# Nanobody substitutions against a CGNR zinc finger protein

The target was a zinc finger CGNR domain-containing protein.

Target sequence: MVTPMRGPPHSIPSGMPDPRPHLGEPLALDLLNTRWNSDGPQDLLTDTTGLDIWLTSAGLAGRATADEATRAAVLAARDAIHDVVRTDDPRARAALNAVLAHGRIRRTLTESGPAAEPEVADPAWLPAWLAAANLLDLLAAAPDRIRQCAHEECVLFFYDTSKNGTRRWHSMATCGNRAKAARHYAKKS

Starting nanobody, numbered sequentially along the chain: QVQLVESGGGLVQAGGSLRLSCGASGTISYINVMGWYRQASGKQRELVASITVNRVTEYADSVKGRFTISRDNAKNTVYLQMNSLKPEDTAVYYCKAKDTDYWKAYHYWGQGTQVTVSS

The two are predicted to dock like this:
């Protein structure tokens, strides 16, 4: 006998920990890092529960609803961002621009000074639009610092903020030290 | 699938130079990491040099200062300029590529090219 599930379909408990191995990257790359490999393929955005976790981690929970329409828009942005970062294909640029077409920036003068606000008519597209717009910010600032981890089993992305711009791994503590330790141990034997 | 084709090996006198090339085909994506490994007769395959899409390099200690790795991202092609060659550089040189899809890293190897350095 199975007890019926209670609560509305969009009511997702807050406070559920984010299961991802790497957090803290700019929004565009944080969205790419919703896929990883840990004893097989993992995808945080498989359902709206995972979407709610991502929106909360990204600081967007109060601005977006974790529903299927929003999940579909976010998935489209994730693929478009991935293809722009990984290829020089004009089709990738077109896909990103299709996401960006869902919004615009309204410039205003507030009591505290100039401001720029996203205007996204369909609220399901707001998180997707923000991630795509963040990619444009990264490309304008330093496109060569948008990187994928060089560890041979890793797929994660990072923005290299190091002084010299020479990072190969998303984390020295996880991927960098393991790679160096493996080479050192092999030399000893 | 990604296919790697090496070229530029051969026979050279000690102190000479060779330039190896390796082109990747079968993908429109930039290959994340490309590099060169070598295997001398009776020894294990070892890293010579690697380079990321953003041109961050790594070299084996035995080749630093003599070898230079570079890449052309538009062609997905990696190069190894080998100067001041020594007989101990004699080996089969293999191109290696690490690329990814959404979840997995994939590793591709060329068939290898022989470099022989005579004394």
């Amino acid at each position: 006998m199975v007890t019926p599930m209670r609560g509305p379909p969009h009511s997702i408990p807050s406070g559920m920990p984010d299961p991802r191995p790497h957090l803290g990257e700019p929004l565009a790359l944080d969205l790419l890092n919703t896929r990883w490999n840990s004893d097989g393929p993992q995808d945080l955005l498989t359902d709206t529960t995972g979407l709610d976790i991502w929106l909360t981690s990204a600081g967007l929970a109060g601005r977006a609803t974790a529903d299927e329409a929003t999940r579909a828009a976010v998935l489209a942005a994730r693929d478009a961002i991935h293809d722009v970062v990984r290829t020089d294909d004009p089709r990738a640029r077109a896909a990103l621009n299709a996401v960006l077409a869902h919004g615009r920036i309204r410039r205003t003068l507030t009591e505290s000074g100039p401001a720029a606000e996203p205007e996204v008519a369909d609220p399901a597209w707001l998180p997707a639009w923000l991630a795509a717009a963040n990619l444009l910010d990264l490309l304008a600032a330093a496109p060569d610092r948008i990187r994928q981890c060089a560890h041979e089993e890793c797929v994660l992305f990072f923005y290299d903020t190091s002084k010299n711009g020479t990072r190969r791994w998303h984390s020295m503590a996880t991927c960098g030290n393991r790679a160096k330790a493996a080479r050192h141990y092999a030399k000893k034997s | 699938q990604v296919q790697l084709v090496e070229s530029g090996g051969g026979l050279v006198q000690a102190g000479g130079s060779l330039r190896l090339s390796c082109g990747a085909s079968g993908t429109i994506s930039y290959i994340n990491v490309m590099g060169w490994y070598r295997q001398a007769s009776g020894k294990q395959r070892e890293l010579v040099a690697s380079i990321t899409v953003n041109r961050v390099t790594e070299y084996a200690d035995s080749v630093k200062g003599r070898f230079t790795i570079s890449r052309d991202n538009a062609k997905n092609t990696v190069y190894l300029q080998m100067n001041s060659l020594k007989p101990e550089d004699t080996a089969v040189y293999y191109c290696k590529a690490k690329d990814t899809d959404y979840w997995k890293a994939y590793h591709y190897w060329g068939q290898g090219t022989q470099v022989t350095v005579s004394s």

All structures and outcomes here are computed predictions, and none was checked by experiment.

## Round 1: N54R, K98R, T100I

The calculation strongly disfavored N54R in CDR2 with K98R and T100I in CDR3, and the starting nanobody remained the incumbent. Its N54 had hydrogen-bonded to the backbone of target D144, K98 to the backbone of target C149, H151 and C154, and T100 to target R86 and Q148. Isoleucine lacks threonine's hydroxyl, and arginine is bulkier than either residue it replaced. The variant could not be placed reliably on the target, however, so the cause stayed unclear.

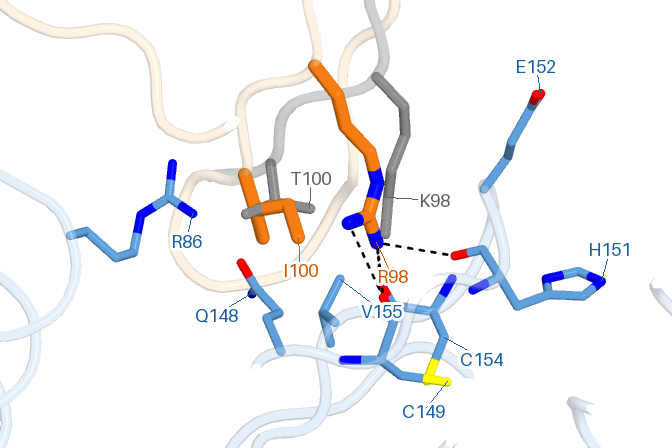
T100I and K98R near target R86, Q148, C149, H151 and C154, with old side chains gray, new ones orange and target residues blue. The close-ups each come from a single predicted structure, whose polar contacts are dashed; some don't hold up in repeat predictions, and the text doesn't count them.

## Round 2: N54Q, Y102K, K104Y

N54Q in CDR2, with Y102K and K104Y in CDR3, came out ahead in the prediction and became the incumbent. The longer Q54 lay against target D144 and R147, and its backbone partner was now I146 instead of D144. Y104 rested on target P41, a natural partner for an aromatic ring, where lysine had only grazed N37 and V155. Binder W103 also reached target D43. These gains may have outweighed a cost at K102, which gave up tyrosine's contact with target H82 and put a positive charge beside R35.

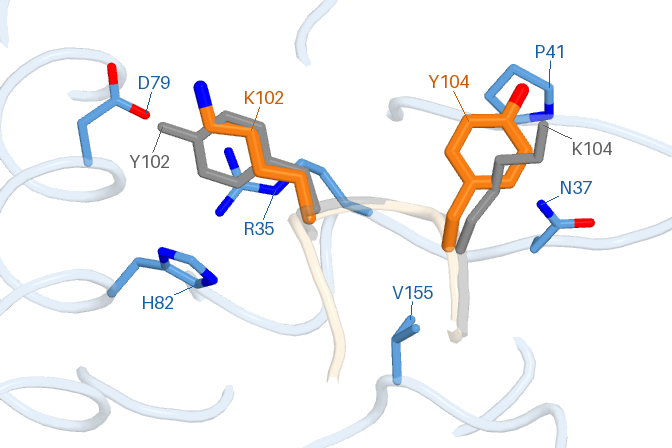
Y102K and K104Y with target R35, N37, P41 and H82.

## Round 3: Y59P, D99P

Y59P in CDR2 and D99P in CDR3 scored below the incumbent. D99 had formed a salt bridge with target R86, Y59 had skimmed R183, and neither proline kept a lasting contact. Proline also removes a backbone hydrogen-bond donor and restricts loop shape, which could explain why new contacts elsewhere did not compensate.

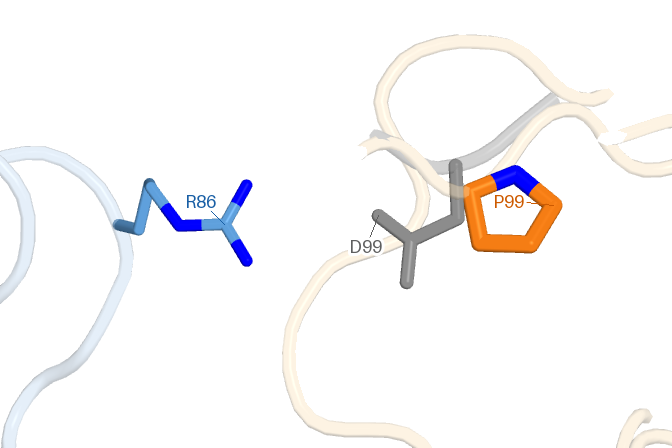
D99P beside target R86.

## Round 4: N32A, T57S

N32A in CDR1 with T57S in CDR2 was predicted to be severely damaging. N32 had pressed against target Q148 and hydrogen-bonded to the backbone of C149, whereas alanine hardly reached Q148. Binder position 57 only brushed target R168 with either residue, making the lost asparagine amide the likelier cause.

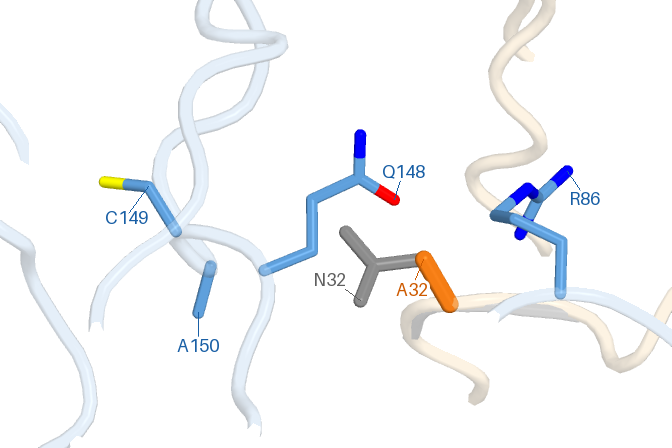
N32A near target Q148, C149 and A150.

## Round 5: Y30E, T100D

The design carrying Y30E in CDR1 and T100D in CDR3 fell far behind in the prediction. E30 kept backbone hydrogen bonding to target R86 but lost tyrosine's contact with D88. D100 stayed against target Q148 and V155 without threonine's hydrogen bond to Q148. Neither acid formed a salt bridge with R86, so the new charges may have lost solvation with little in return.

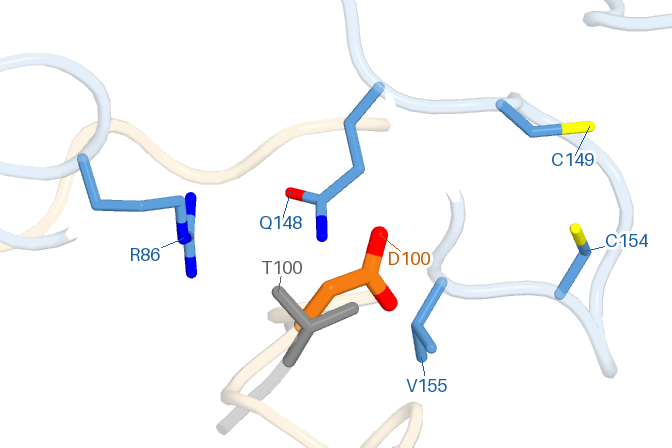
T100D among target R86, Q148 and V155.

## Round 6: I28Y, Y104R, A105T

I28Y in CDR1, combined with Y104R and A105T in CDR3, scored far below the incumbent. Y28 lost isoleucine's contact with target D89, and R104 only skimmed P41, where the ring had rested. T105 added hydrogen bonds to target E153 and the E152 backbone, but binder N32 no longer lay against Q148. The lost packing plausibly mattered more than the added polar contacts.

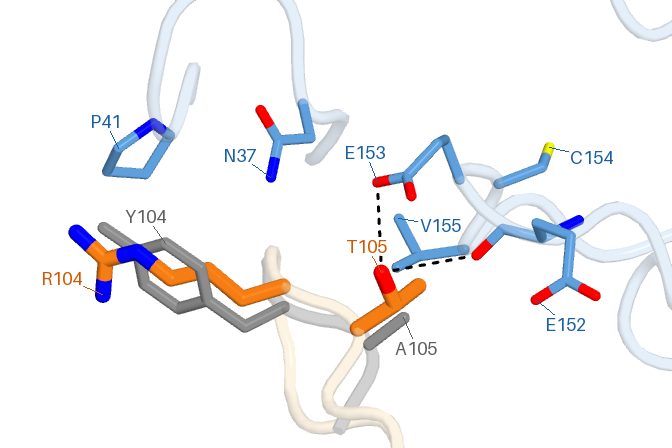
A105T and Y104R with target P41, E152 and E153.

## Round 7: S29D, Y104G

The calculation disfavored S29D in CDR1 with Y104G in CDR3. D29 made a salt bridge to target R86, which serine had scarcely touched, but binder D99 lost its own, so the pairing merely moved. Glycine left no side chain to cover target P41 and may also have loosened the loop.

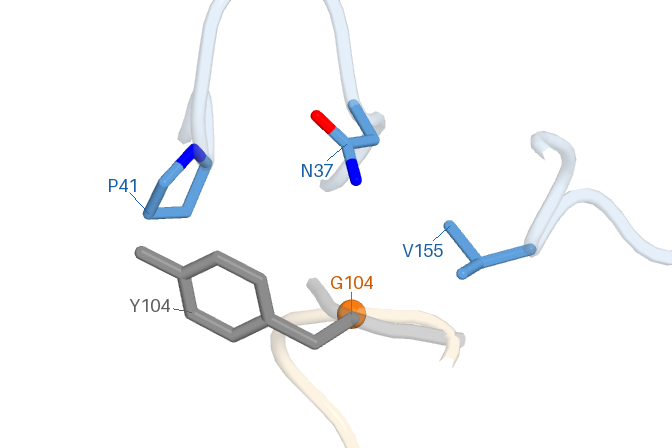
Y104G near target N37, P41 and V155.

## Round 8: Y59N, W103I

Y59N in CDR2 and W103I in CDR3 came out far behind in the prediction. W103 had spanned target R35, P41, Q42 and D43. Isoleucine kept R35, P41 and the hydrogen bond from its backbone to N37, but lost Q42 and D43, including a hydrogen bond to the Q42 backbone. Y59N removed only a glancing contact with target R183, so losing the broad indole ring was the more plausible explanation.

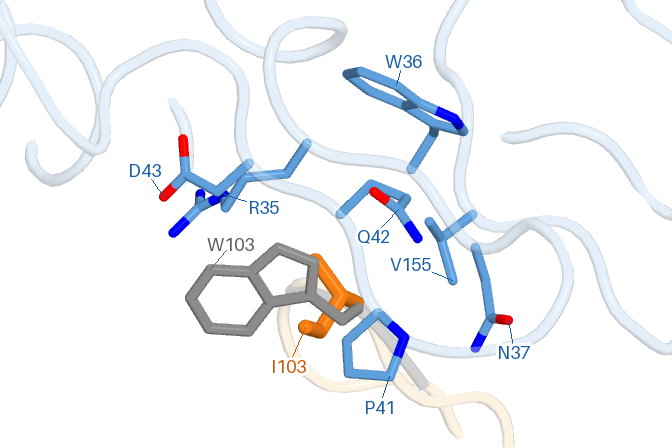
W103I against target R35, N37, P41, Q42 and D43.

## Round 9: Y30F, Q54Y, Y104I

Y30F, Q54Y and Y104I, in CDR1, CDR2 and CDR3 respectively, together scored below the incumbent. F30 lay against target R86 and Q148 without the earlier backbone hydrogen bond to R86. Y54 kept target R147 but left D144, bonding to the backbone of Q148 instead of I146. I104 still covered target P41. Glutamine may have suited its polar site better than a ring, though no substitution was isolated.

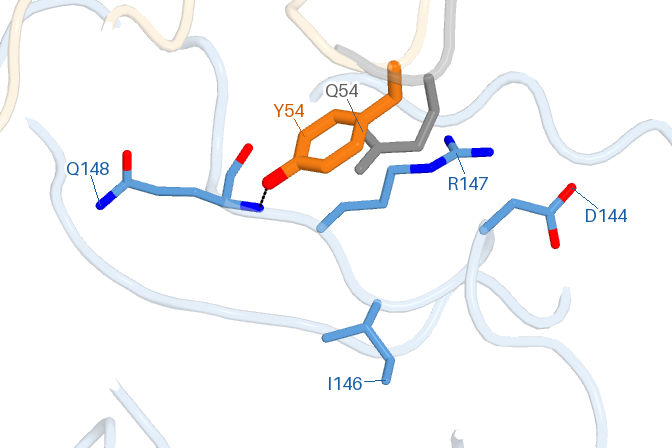
Q54Y near target D144, I146, R147 and Q148.

## Round 10: V56F, K98R, Y104F

V56F in CDR2, with K98R and Y104F in CDR3, was predicted to be highly damaging. V56 had nestled against target T166 and R168, with its backbone hydrogen-bonded to R168. Phenylalanine exchanged all of this for contact with R147, suggesting it was too large. R98 preserved lysine's hydrogen bonds to the target backbone but lost its packing against H151 and E152. F104 stayed on target P41.

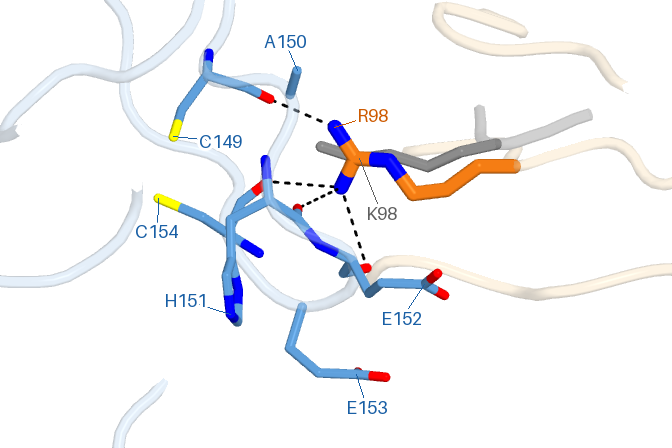
K98R beside target C149, H151, E152 and C154.

## Round 11: S50R, V56A, Y104N

S50R and V56A in CDR2, with Y104N in CDR3, were strongly disfavored by the calculation. In the incumbent, S50 and V56 had both engaged target R168, and Y104 had covered P41. No dependable complex emerged for the variant. A bulky positive residue near R168 could have clashed with it or repelled it, while the other substitutions removed packing surface.

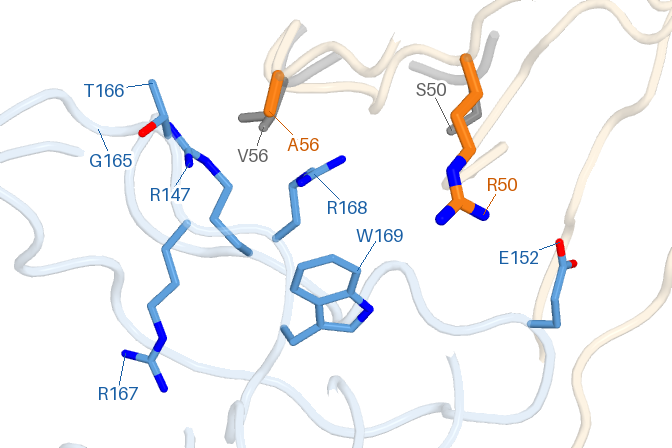
V56A and S50R near target T166, R167 and R168.

## Round 12: T57V, H107K

T57V in CDR2 with H107K in CDR3 was predicted to be advantageous, and both were carried forward. Lysine replaced histidine's hydrogen bonds to target E152 with a salt bridge, a good match for that acid. V57, like threonine, only brushed target R168. Binder Y30 gained contact with target Q148. The I28 contact with target D89, the Y30 backbone bond to R86 and the D99 salt bridge all disappeared, so their loss in earlier rounds did not necessarily explain those setbacks.

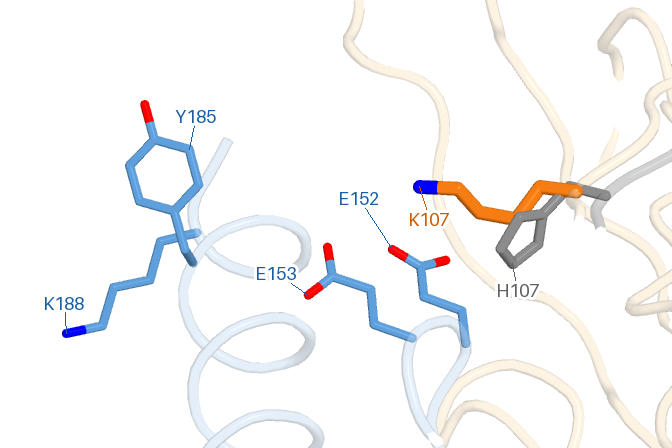
H107K near target E152 and E153.

## Round 13: Q54V, K98V, W103Y

Q54V in CDR2, with K98V and W103Y in CDR3, came out behind in the prediction. V54 retained only target R147. V98 still touched target E152 but had no amine for the backbone of C149, H151 and C154. Y103 preserved much of tryptophan's footprint and hydrogen-bonded to target D43, though it lost Q42. Each substitution gave up hydrogen bonding to the target backbone, so any could have contributed.

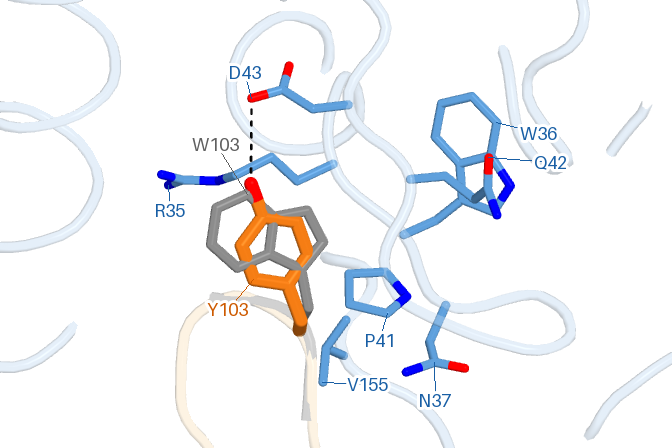
W103Y with target R35, N37, P41, Q42 and D43.

## Round 14: V56I, Y106T, K107N

V56I in CDR2, with Y106T and K107N in CDR3, scored above the incumbent and replaced it. Isoleucine kept valine's contacts with target T166 and R168 and extended to R147, apparently filling the site more fully. N107 traded the salt bridge for a hydrogen bond to the backbone of target E152, showing that a charge there was dispensable in this combination. Binder position 106 had no persistent target contact before or after, so contacts could not explain any effect it had.

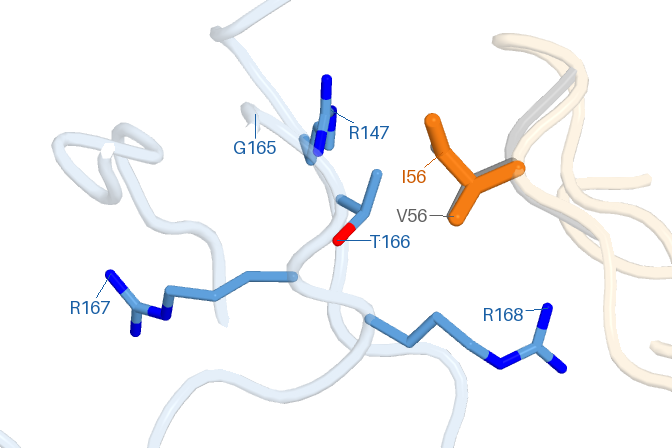
V56I among target R147, T166 and R168.

## Round 15: K102S, Y104S

The CDR3 substitutions K102S and Y104S were predicted to be very damaging. S102 removed the like-charge pairing with target R35 but also most of the contact, and S104 no longer covered P41. Between them, binder W103 lost its hydrogen bonds to target N37 and Q42, while D101 lost a salt bridge it had by then formed with R86. The larger side chains may have helped hold this loop in position.

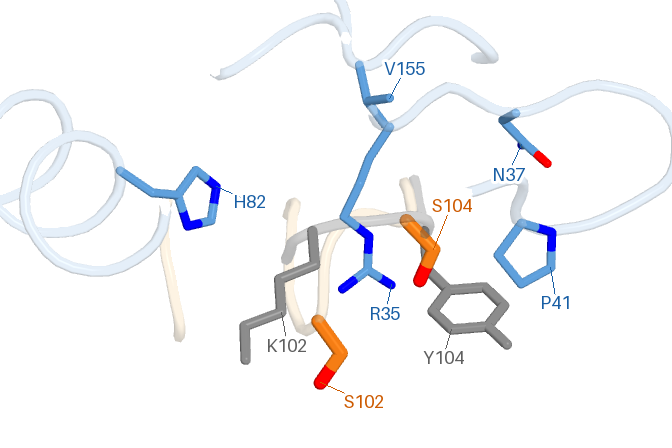
K102S and Y104S near target R35, N37 and P41.

## Round 16: Q54N, K98R, A105I

Q54N in CDR2, with K98R and A105I in CDR3, scored far below the incumbent. The shorter N54 lost target D144 and the I146 backbone bond. R98 kept lysine's hydrogen bonds and added target A150, while I105 spread from E153 to E152, C154 and V155. Binder N107, however, lost its hold on E152. Crowding around this target loop could explain why the extra contacts did not pay.

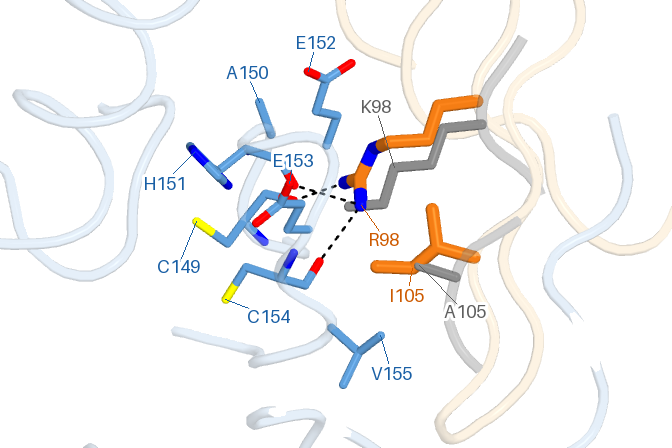
K98R and A105I along target C149 to V155.

## Round 17: Y30L, I56L

The calculation disfavored Y30L in CDR1 with I56L in CDR2. L30 added backbone hydrogen bonding to target R86 and contacts with T87 and D88, and L56 kept all of isoleucine's partners. The salt bridge to R86 moved from binder D101 to D99. These contacts did not account for the decline.

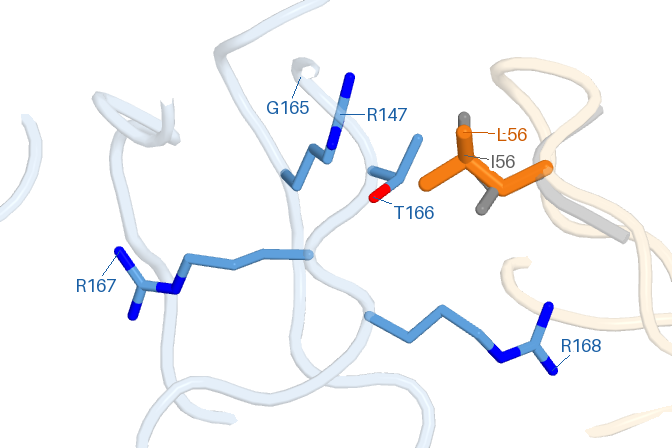
I56L beside target R147, T166 and R168.

## Round 18: Y30N, V57E, D101K

Y30N in CDR1, V57E in CDR2 and D101K in CDR3 came out well behind the incumbent in the prediction. N30 still lay against target R86, and E57 remained at the fringe of R168. K101 replaced the salt bridge to R86 with a like charge that made only slight contact, a plausible cause. Binder Q54 and W103 also lost hydrogen bonds, to target I146 and N37 respectively.

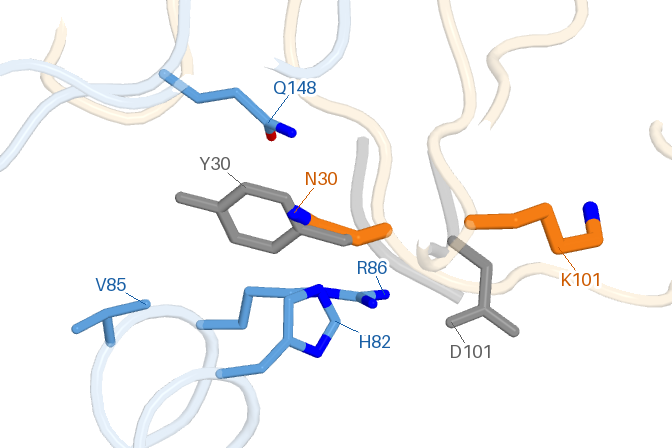
Y30N and D101K near target H82, R86 and Q148.

## The resulting design

The round 14 design was the best overall, scoring far above the start with a confidently predicted interface. It differed from the start by N54Q, V56I, T57V, Y102K, K104Y, Y106T and H107N.

Final sequence: QVQLVESGGGLVQAGGSLRLSCGASGTISYINVMGWYRQASGKQRELVASITVQRIVEYADSVKGRFTISRDNAKNTVYLQMNSLKPEDTAVYYCKAKDTDKWYATNYWGQGTQVTVSS

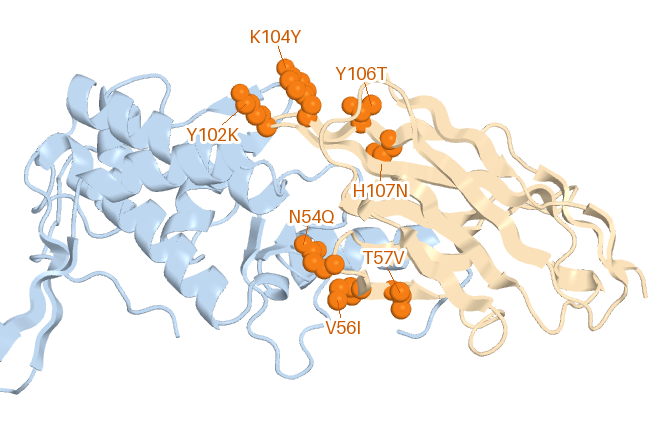
The whole final complex, with the target pale blue, the binder pale orange and side chains that differ from the start as orange spheres.

## What the predictions favor on this target

Substitutions always came in groups, so these preferences are inferences. Along target Q148 to C154, the predictions favor polar side chains that reach the backbone: binder N32, K98 and N107, supported by T100 at Q148 and the K96 salt bridge to E152. On the target patch from R35 to D43, they favor the broad ring of W103, with Y104 over P41.

In CDR2, they favor glutamine at 54 and a medium, branched hydrophobic residue at 56, with isoleucine bridging target R147, T166 and R168. Small, polar S50 and acidic E58 complement target R168, and E58 also pairs with R183. Acidic D101 serves target R86.

The predictions argue against positive charge at binder 50 or 101, prolines at 59 and 99, aspartate at 100, a ring at 56, and shrinking 32, 103 or 104. Every design with arginine at 98 also fared much worse, although it was never tried alone. Added contacts were a poor guide when they came at the expense of these core interactions.